# Designing a minibinder against a clostridial ribonuclease P protein

The ribonuclease P protein component from Clostridia presented a mixed chemical problem. The site was crowded with lysines and arginines, yet it also held nonpolar side chains and a strand with backbone groups free to hydrogen bond. A binder had to accommodate all three within one small fold. Every structure and binding effect described here was predicted by computation, not measured.

Target sequence: MKRCYSLKRNKEFRRVYRNGKTVGSHTLVLIYLSGRQPEKRIGFAVGKKIGSAVVRNRVKRRLREAVTPLLPEIAPGCRLIFIARLPILDASFQEIESTVRRLVQKAGLLG

Starting binder sequence: QKIIEFDLDIDNPEEGLEFVELILEAAKKYLKENGGGDKIMVEFYKEMLEMREDLLEEIKKNQ

A model of the two together, with the target as the first chain:
């Protein structure tokens, strides 16, 4: 996956926040929208309330690992923003993986 | 076929405030459309309000 380090330079994510739909869970919130271009764009937001930089990086890694196997099943051109909530710290990897799938499915994005 | 991943910094003071306010609008829209009885999304909305206040205070300290 290719990484972009500045959200300020990606107006597509502003469009997702502004115009996207939302589904939520105990550990994660998903904001999503269809894009015009075929590539999938996925953002992870893990705020300071989650913990130290080490803890936040671990949460991002676990989210990335949970989302990556699902990517081939997700509709093309999707823009997804996953926002971590504090209870994610107590979730097993299996819980995170099932939650990611459930949110994407509720969004109607599983093909 | 191409997948692009981003790390989003919603805790950056001024940039983060913009995104937190957009997140609040998204959550508010959700709650209006689905009723105020979704406890999960009500609590998420409150969490984002707290983050917004923290960011505003941080911006004030930097002025």
């Amino acid at each position: 996956m290719k990484r972009c380090y500045s959200l300020k330079r990606n107006k597509e994510f502003r469009r997702v926040y502004r115009n996207g739909k939302t589904v939520g869970s105990h550990t994660l919130v998903l904001i999503y929208l269809s894009g015009r271009q075929p590539e999938k764009r996925i953002g992870f937001a893990v705020g300071k309330k989650i913990g130290s930089a080490v803890v936040r990086n671990r949460v991002k890694r676990r989210l990335r690992e949970a989302v990556t196997p699902l990517l081939p099943e997700i509709a093309p051109g999707c823009r997804l923003i996953f926002i971590a909530r504090l209870p994610i710290l107590d979730a097993s990897f299996q819980e995170i993986e099932s939650t990611v799938r459930r949110l994407v499915q509720k969004a109607g994005l599983l093909g | 076929q191409k997948i692009i991943e981003f790390d989003l910094d919603i805790d950056n003071p001024e940039e983060g405030l913009e995104f937190v306010e957009l997140i609040l609008e998204a959550a508010k829209k959700y709650l209006k459309e689905n009723g105020g009885g979704d406890k999960i999304m009500v609590e998420f909305y409150k969490e984002m309000l707290e983050m917004r206040e923290d960011l505003l205070e941080e911006i004030k300290k930097n002025q």

The 63-residue binder paired its N-terminal strand with target Lys40, Ile42 and Phe44. Its first helix lay against target Tyr17, and its second crossed target Val29, Ile83 and Arg85. Each mutant was made from, and compared with, the best design so far, called the working design. All mutations were in the binder.

## Phe19 to Ile

Changing Phe19 to Ile was expected to enhance affinity. In the first helix, the phenyl ring had rested against target Leu7 and Tyr17, whereas the smaller, branched isoleucine only grazed Tyr17. Reduced contact did not explain the gain, but Ile19 entered the working design.

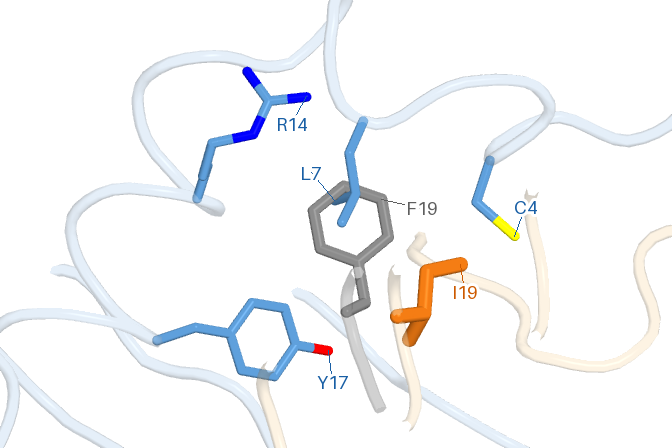
Phe19 to Ile, with the old side chain gray, the new one orange and target residues, including Leu7 and Tyr17, blue. Each close-up shows one of several predicted models, with close polar atoms joined by dashes; some don't hold up in repeat predictions, and the text doesn't count them.

## Gly16 to Asp and Lys29 to Arg

Together, Gly16 to Asp and Lys29 to Arg were expected to enhance affinity, and both first-helix mutations were kept. Position 16 had no lasting target contact in either form. Lys29 had brushed target Arg18, Asn19 and Gly20, while arginine hydrogen bonded to the backbone of target Tyr17, Arg18 and Gly20. Its guanidinium group can donate to several carbonyls at once, a plausible benefit even on a positive target, though it was not tested alone. Binder Asp9 also gained a salt bridge to target Lys60.

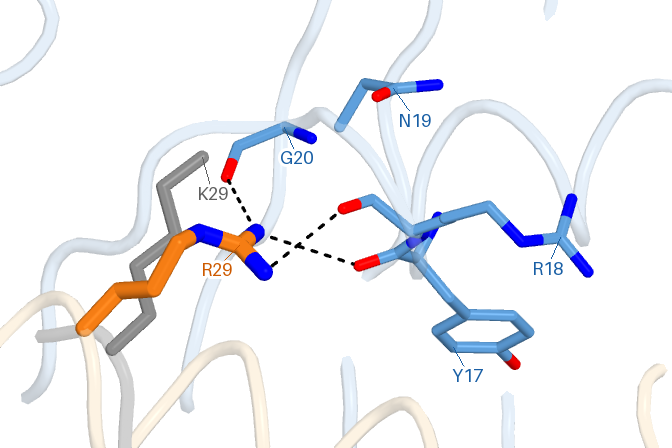
Lys29 to Arg beside target Tyr17, Arg18, Asn19 and Gly20.

## Ile10 to Glu and Phe44 to Met

Ile10 to Glu with Phe44 to Met was expected to reduce affinity sharply, and the pair was discarded. Loop residue 10 exchanged packing against target Gly47 for a glancing contact with Lys8. In the second helix, methionine still met target Val29 and Arg85 but missed Ile83. The binder shifted, and its Phe6 lost a backbone hydrogen bond to target Ile42. This mutant alone could not apportion the blame.

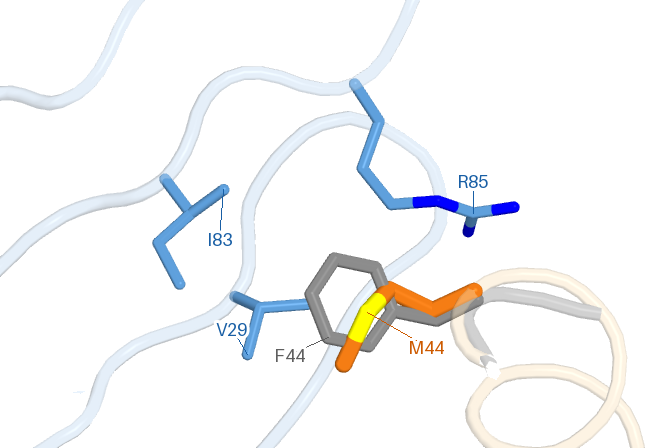
Phe44 to Met among target Val29, Ile83 and Arg85.

## Glu5 to Asp

Shortening Glu5 to Asp was expected to leave affinity about the same. From the binder strand, either acid lay against target Arg64 and formed a salt bridge with it, suggesting that the flexible arginine could accommodate both lengths. The working design retained Glu5.

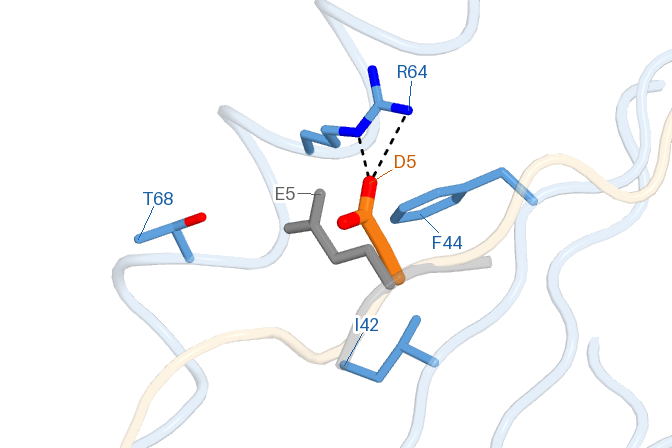
Glu5 to Asp near target Ile42, Phe44, Arg64 and Thr68.

## Phe44 to Met

On its own, Phe44 to Met was expected to reduce affinity greatly, so phenylalanine stayed. Methionine again held target Val29 and Arg85 while losing Ile83, and binder Leu8 came away from target Phe13 and Ile81. A broad, rigid ring probably covered this patch of sheet better than a flexible chain could. This mutation may therefore have accounted for much of the earlier double mutant's decline.

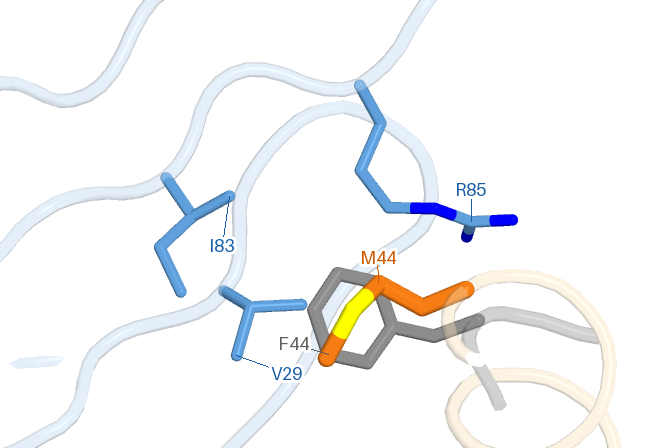
Phe44 to Met facing target Val29, Ile83 and Arg85.

## Leu8 to Lys and Glu47 to Pro

Combining Leu8 to Lys with Glu47 to Pro was expected to reduce affinity severely, and neither was adopted. Just beyond the binder strand, Leu8 had nestled among target Phe13, Tyr17, Ala45 and Ile81 and bonded to the backbone of target Phe44. In a shifted complex, lysine lay against target Tyr5 instead. Pro47 removed a salt bridge to target Arg85. Charge is costly to bury and proline tends to disrupt helices, so both may have contributed.

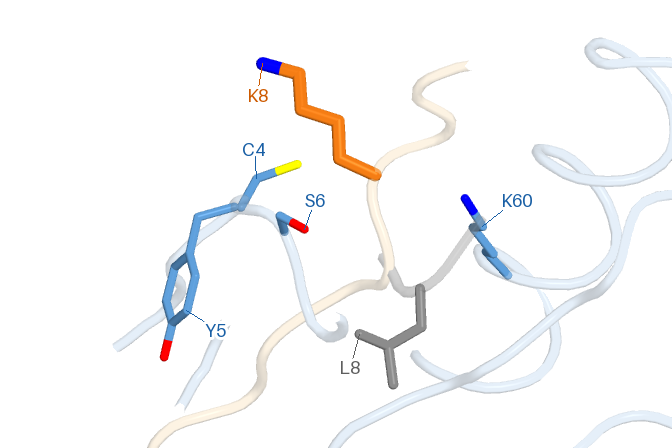
Leu8 to Lys near target Cys4, Tyr5, Ser6 and Lys60, with the old binder overlaid on the new pose.

## Ile23 to Ala

Trimming Ile23 to Ala was expected to reduce affinity, and the mutant was set aside. From the first helix, isoleucine had spanned target Tyr17 and Ile83, but alanine scarcely reached Tyr17. Binder Leu8 also lost packing, and binder Phe6 lost its backbone bond to target Phe44. Nonpolar bulk here apparently helped seat other parts of the interface.

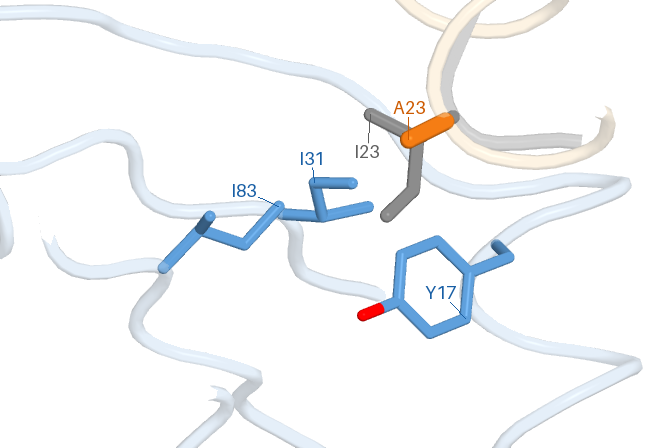
Ile23 to Ala beside target Tyr17, Ile31 and Ile83.

## Glu53 to Lys

For Glu53 to Lys, little change in affinity was expected. Neither side chain made steady contact with the target from this second-helix position, which probably explained why reversing the charge was tolerated. Glu53 remained.

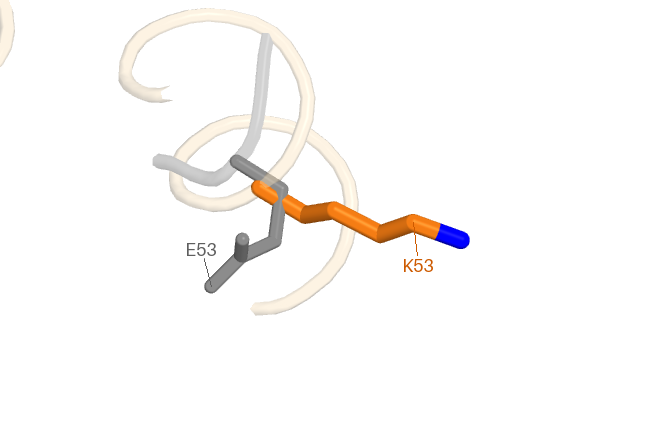
Glu53 to Lys, with no target residue close enough to draw.

## Asn12 to Glu, Asp54 to Glu and Leu55 to Tyr

The combination of Asn12 to Glu, Asp54 to Glu and Leu55 to Tyr was expected to enhance affinity and became the working design. Loop position 12 had no regular partner before or after. In the second helix, Glu54 preserved the salt bridge to target Lys49, while Tyr55 leaned against target Lys48, a contact leucine had lacked. Aromatic rings pack well along lysine side chains, making tyrosine a reasonable candidate for the gain, although the added negative charge or longer acid could also have helped.

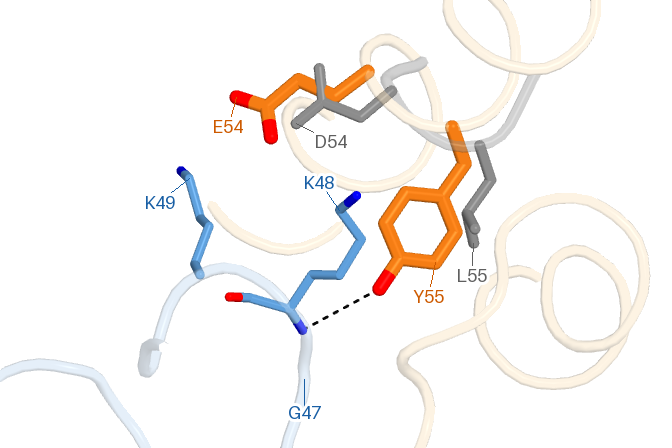
Asp54 to Glu and Leu55 to Tyr near target Gly47, Lys48 and Lys49.

## Glu47 to Lys

Switching Glu47 to Lys was expected to reduce affinity, so the acid was retained. Its salt bridge from the second helix to target Arg85 disappeared, and lysine found no replacement partner. Unlike the reversal at position 53, this one broke an ion pair and probably introduced local repulsion.

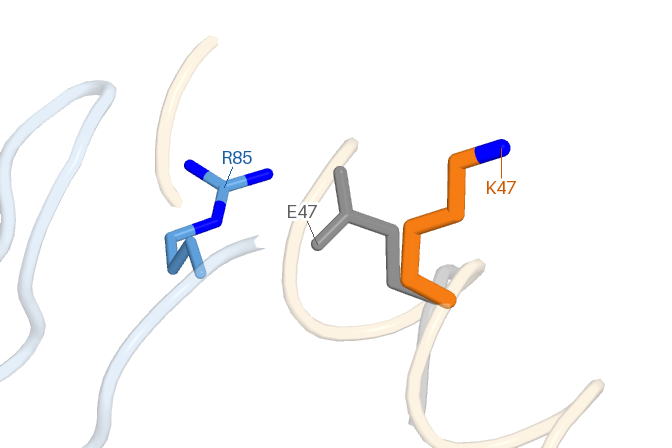
Glu47 to Lys beside target Arg85.

## Leu8 to Val, Glu43 to Ser and Met48 to Tyr

A mutant carrying Leu8 to Val, Glu43 to Ser and Met48 to Tyr was expected to reduce affinity and was dropped. Valine kept target Ala45 and added Leu7 and a backbone bond to Val46, but lost Phe13, Gly43 and Ile81. In the second helix, Ser43 turned a faint contact with target Arg85 into a hydrogen bond, and Tyr48 newly skimmed target Ile83. The additions may have failed to repay the loss of leucine's reach.

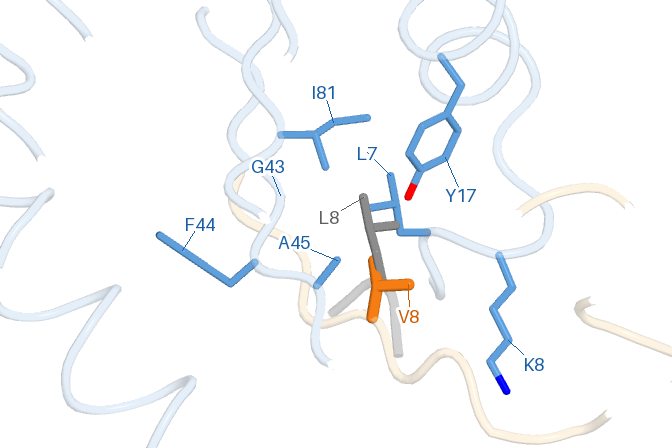
Leu8 to Val among target residues including Leu7, Gly43, Ala45 and Ile81.

## Glu5 to Lys and Tyr55 to Ser

Glu5 to Lys and Tyr55 to Ser were jointly expected to reduce affinity, leaving the working design unchanged. Residue 5 abandoned target Phe44 and Arg64 for Glu39 and the backbone of Lys40, while Ser55 lost target Lys48. The strand pairing slipped, with binder Asp7 now bonded to target Ile42. Repulsion from target Arg64 may have encouraged the slip, but its cost could not be separated from that of removing tyrosine.

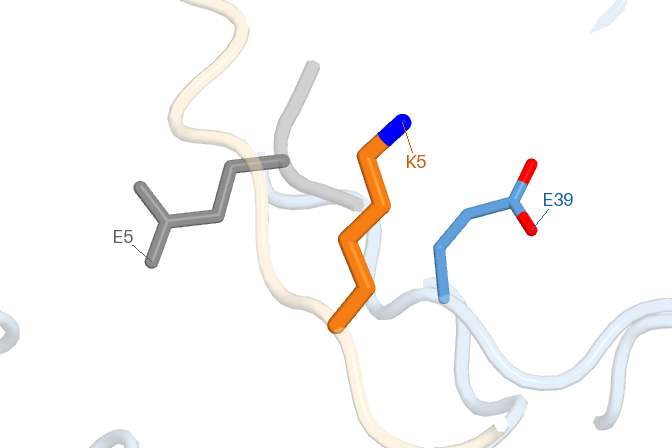
Glu5 to Lys near target Glu39, with the old binder overlaid on the new pose.

## Ile4 to Gln, Glu5 to Asn and Phe44 to Ile

Introducing Ile4 to Gln, Glu5 to Asn and Phe44 to Ile was expected to reduce affinity steeply, and none was kept. The binder moved, and residue 4 lost its backbone bonds to target Lys40 and Ile42. Asn5 paired with the backbone of target Lys40, giving up the Arg64 salt bridge. Ile44, like methionine, missed target Ile83. Both strand displacement and loss of the ring were plausible causes.

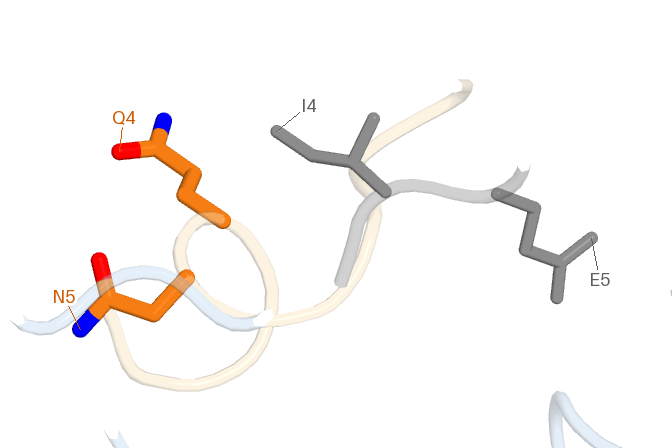
Ile4 to Gln and Glu5 to Asn, with the old binder overlaid on the new pose and no target residue close enough to draw.

## Asp9 to Thr and Glu53 to Lys

Pairing Asp9 to Thr with Glu53 to Lys was expected to reduce affinity greatly, and the mutant was rejected. In the binder loop, Asp9 had bridged target Arg56 and Lys60, whereas neutral threonine merely rested against Arg56. Neighboring binder Leu8 also lost some packing. Position 53 still lacked a partner, and its mutation had been neutral in an earlier working design, so losing Asp9 was the likelier cause.

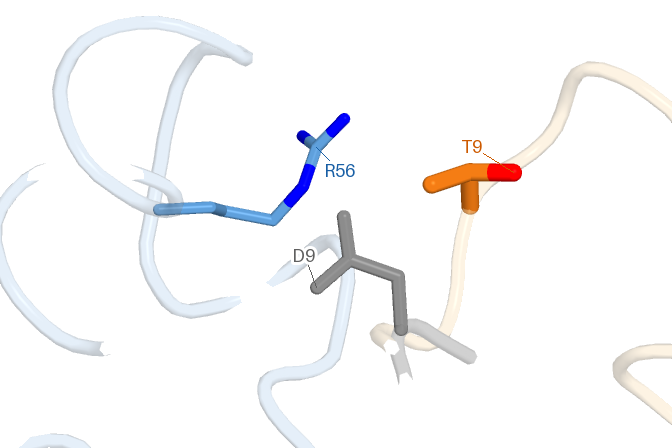
Asp9 to Thr beside target Arg56, with the old binder overlaid on the new pose.

## Leu8 to Glu, Leu22 to Glu and Glu43 to Lys

Leu8 to Glu, Leu22 to Glu and Glu43 to Lys were together expected to reduce affinity sharply and were not carried forward. Glu8 hydrogen bonded to target Tyr17 and the Lys8 backbone but lost Phe13, Gly43 and Ile81. In the first helix, Glu22 stayed against target Tyr17 and Arg18 and added salt bridges to Arg14 and Arg18. Residue 43 remained in marginal contact with target Arg85. The new polar bonds perhaps could not offset placing charge where leucines had covered nonpolar surface.

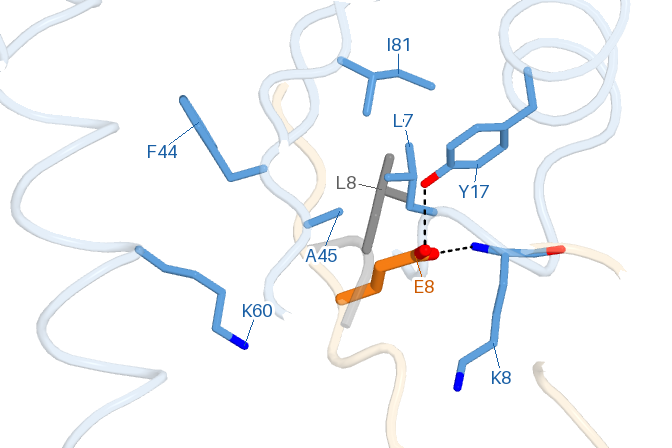
Leu8 to Glu among target residues including Lys8, Tyr17, Ala45 and Ile81.

## Leu8 to Val and Met51 to Ile

With Leu8 to Val and Met51 to Ile, reduced affinity was expected, and the working design stood. Valine bonded to the backbone of target Phe44 and Val46 but retained none of leucine's packing. In the second helix, Ile51 reached target Lys49, which methionine had not steadily engaged. Both valine mutants also lost the salt bridge from binder Asp7 to target Lys60. Their shared losses pointed to position 8, though it was never mutated alone.

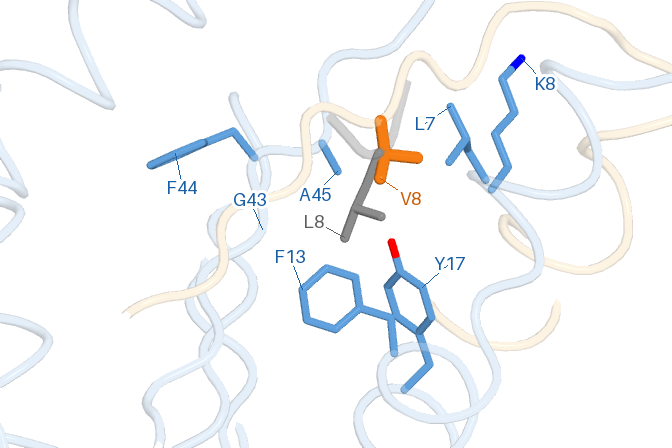
Leu8 to Val near target residues including Phe13, Gly43, Phe44 and Ala45.

## The resulting design and what the predictions favored

The best design carried Asn12 to Glu, Gly16 to Asp, Phe19 to Ile, Lys29 to Arg, Asp54 to Glu and Leu55 to Tyr. Together these were expected to enhance affinity greatly over the starting binder, and the interface was modelled with confidence.

Final binder sequence: QKIIEFDLDIDEPEEDLEIVELILEAAKRYLKENGGGDKIMVEFYKEMLEMREEYLEEIKKNQ

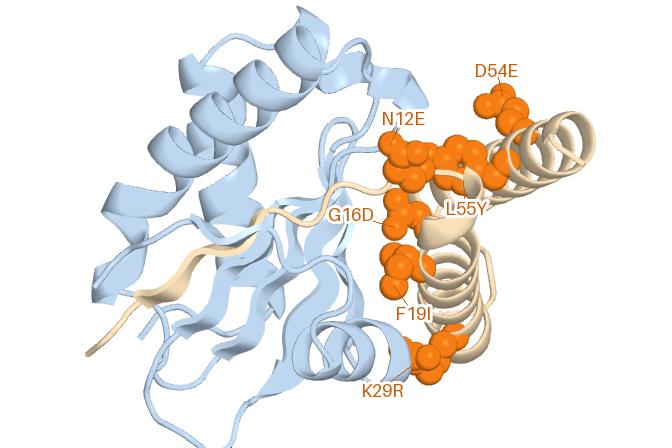
The final complex, with the target pale blue, the binder pale orange and side chains that differed from the start as orange spheres.

The predictions favored a binder strand held in register, with Ile4 and Phe6 paired along target Lys40 to Phe44, supported by well-fitted nonpolar side chains. These were leucine at binder position 8 against target Phe13, Ala45 and Ile81, isoleucine at 23 across target Tyr17 and Ile83, and phenylalanine at 44 over target Val29, Ile83 and Arg85. More bulk was not always preferred, since isoleucine surpassed phenylalanine at 19.

Around that core, they favored acids with specific partners: Asp9 for target Arg56 and Lys60, Glu47 for target Arg85, and either acid at 5 for target Arg64. Arg29 against the target backbone, Glu54 beside target Lys49 and Tyr55 against target Lys48 belonged to favored combinations, with their individual effects unresolved.

The predictions argued against shrinking binder residue 23, removing the ring at 44 or giving up paired acids and, with less direct evidence, against shortening or charging residue 8. A charge reversal was tolerated at position 53, away from the contacts, but extra polar bonds did not rescue mutants that had lost central nonpolar packing.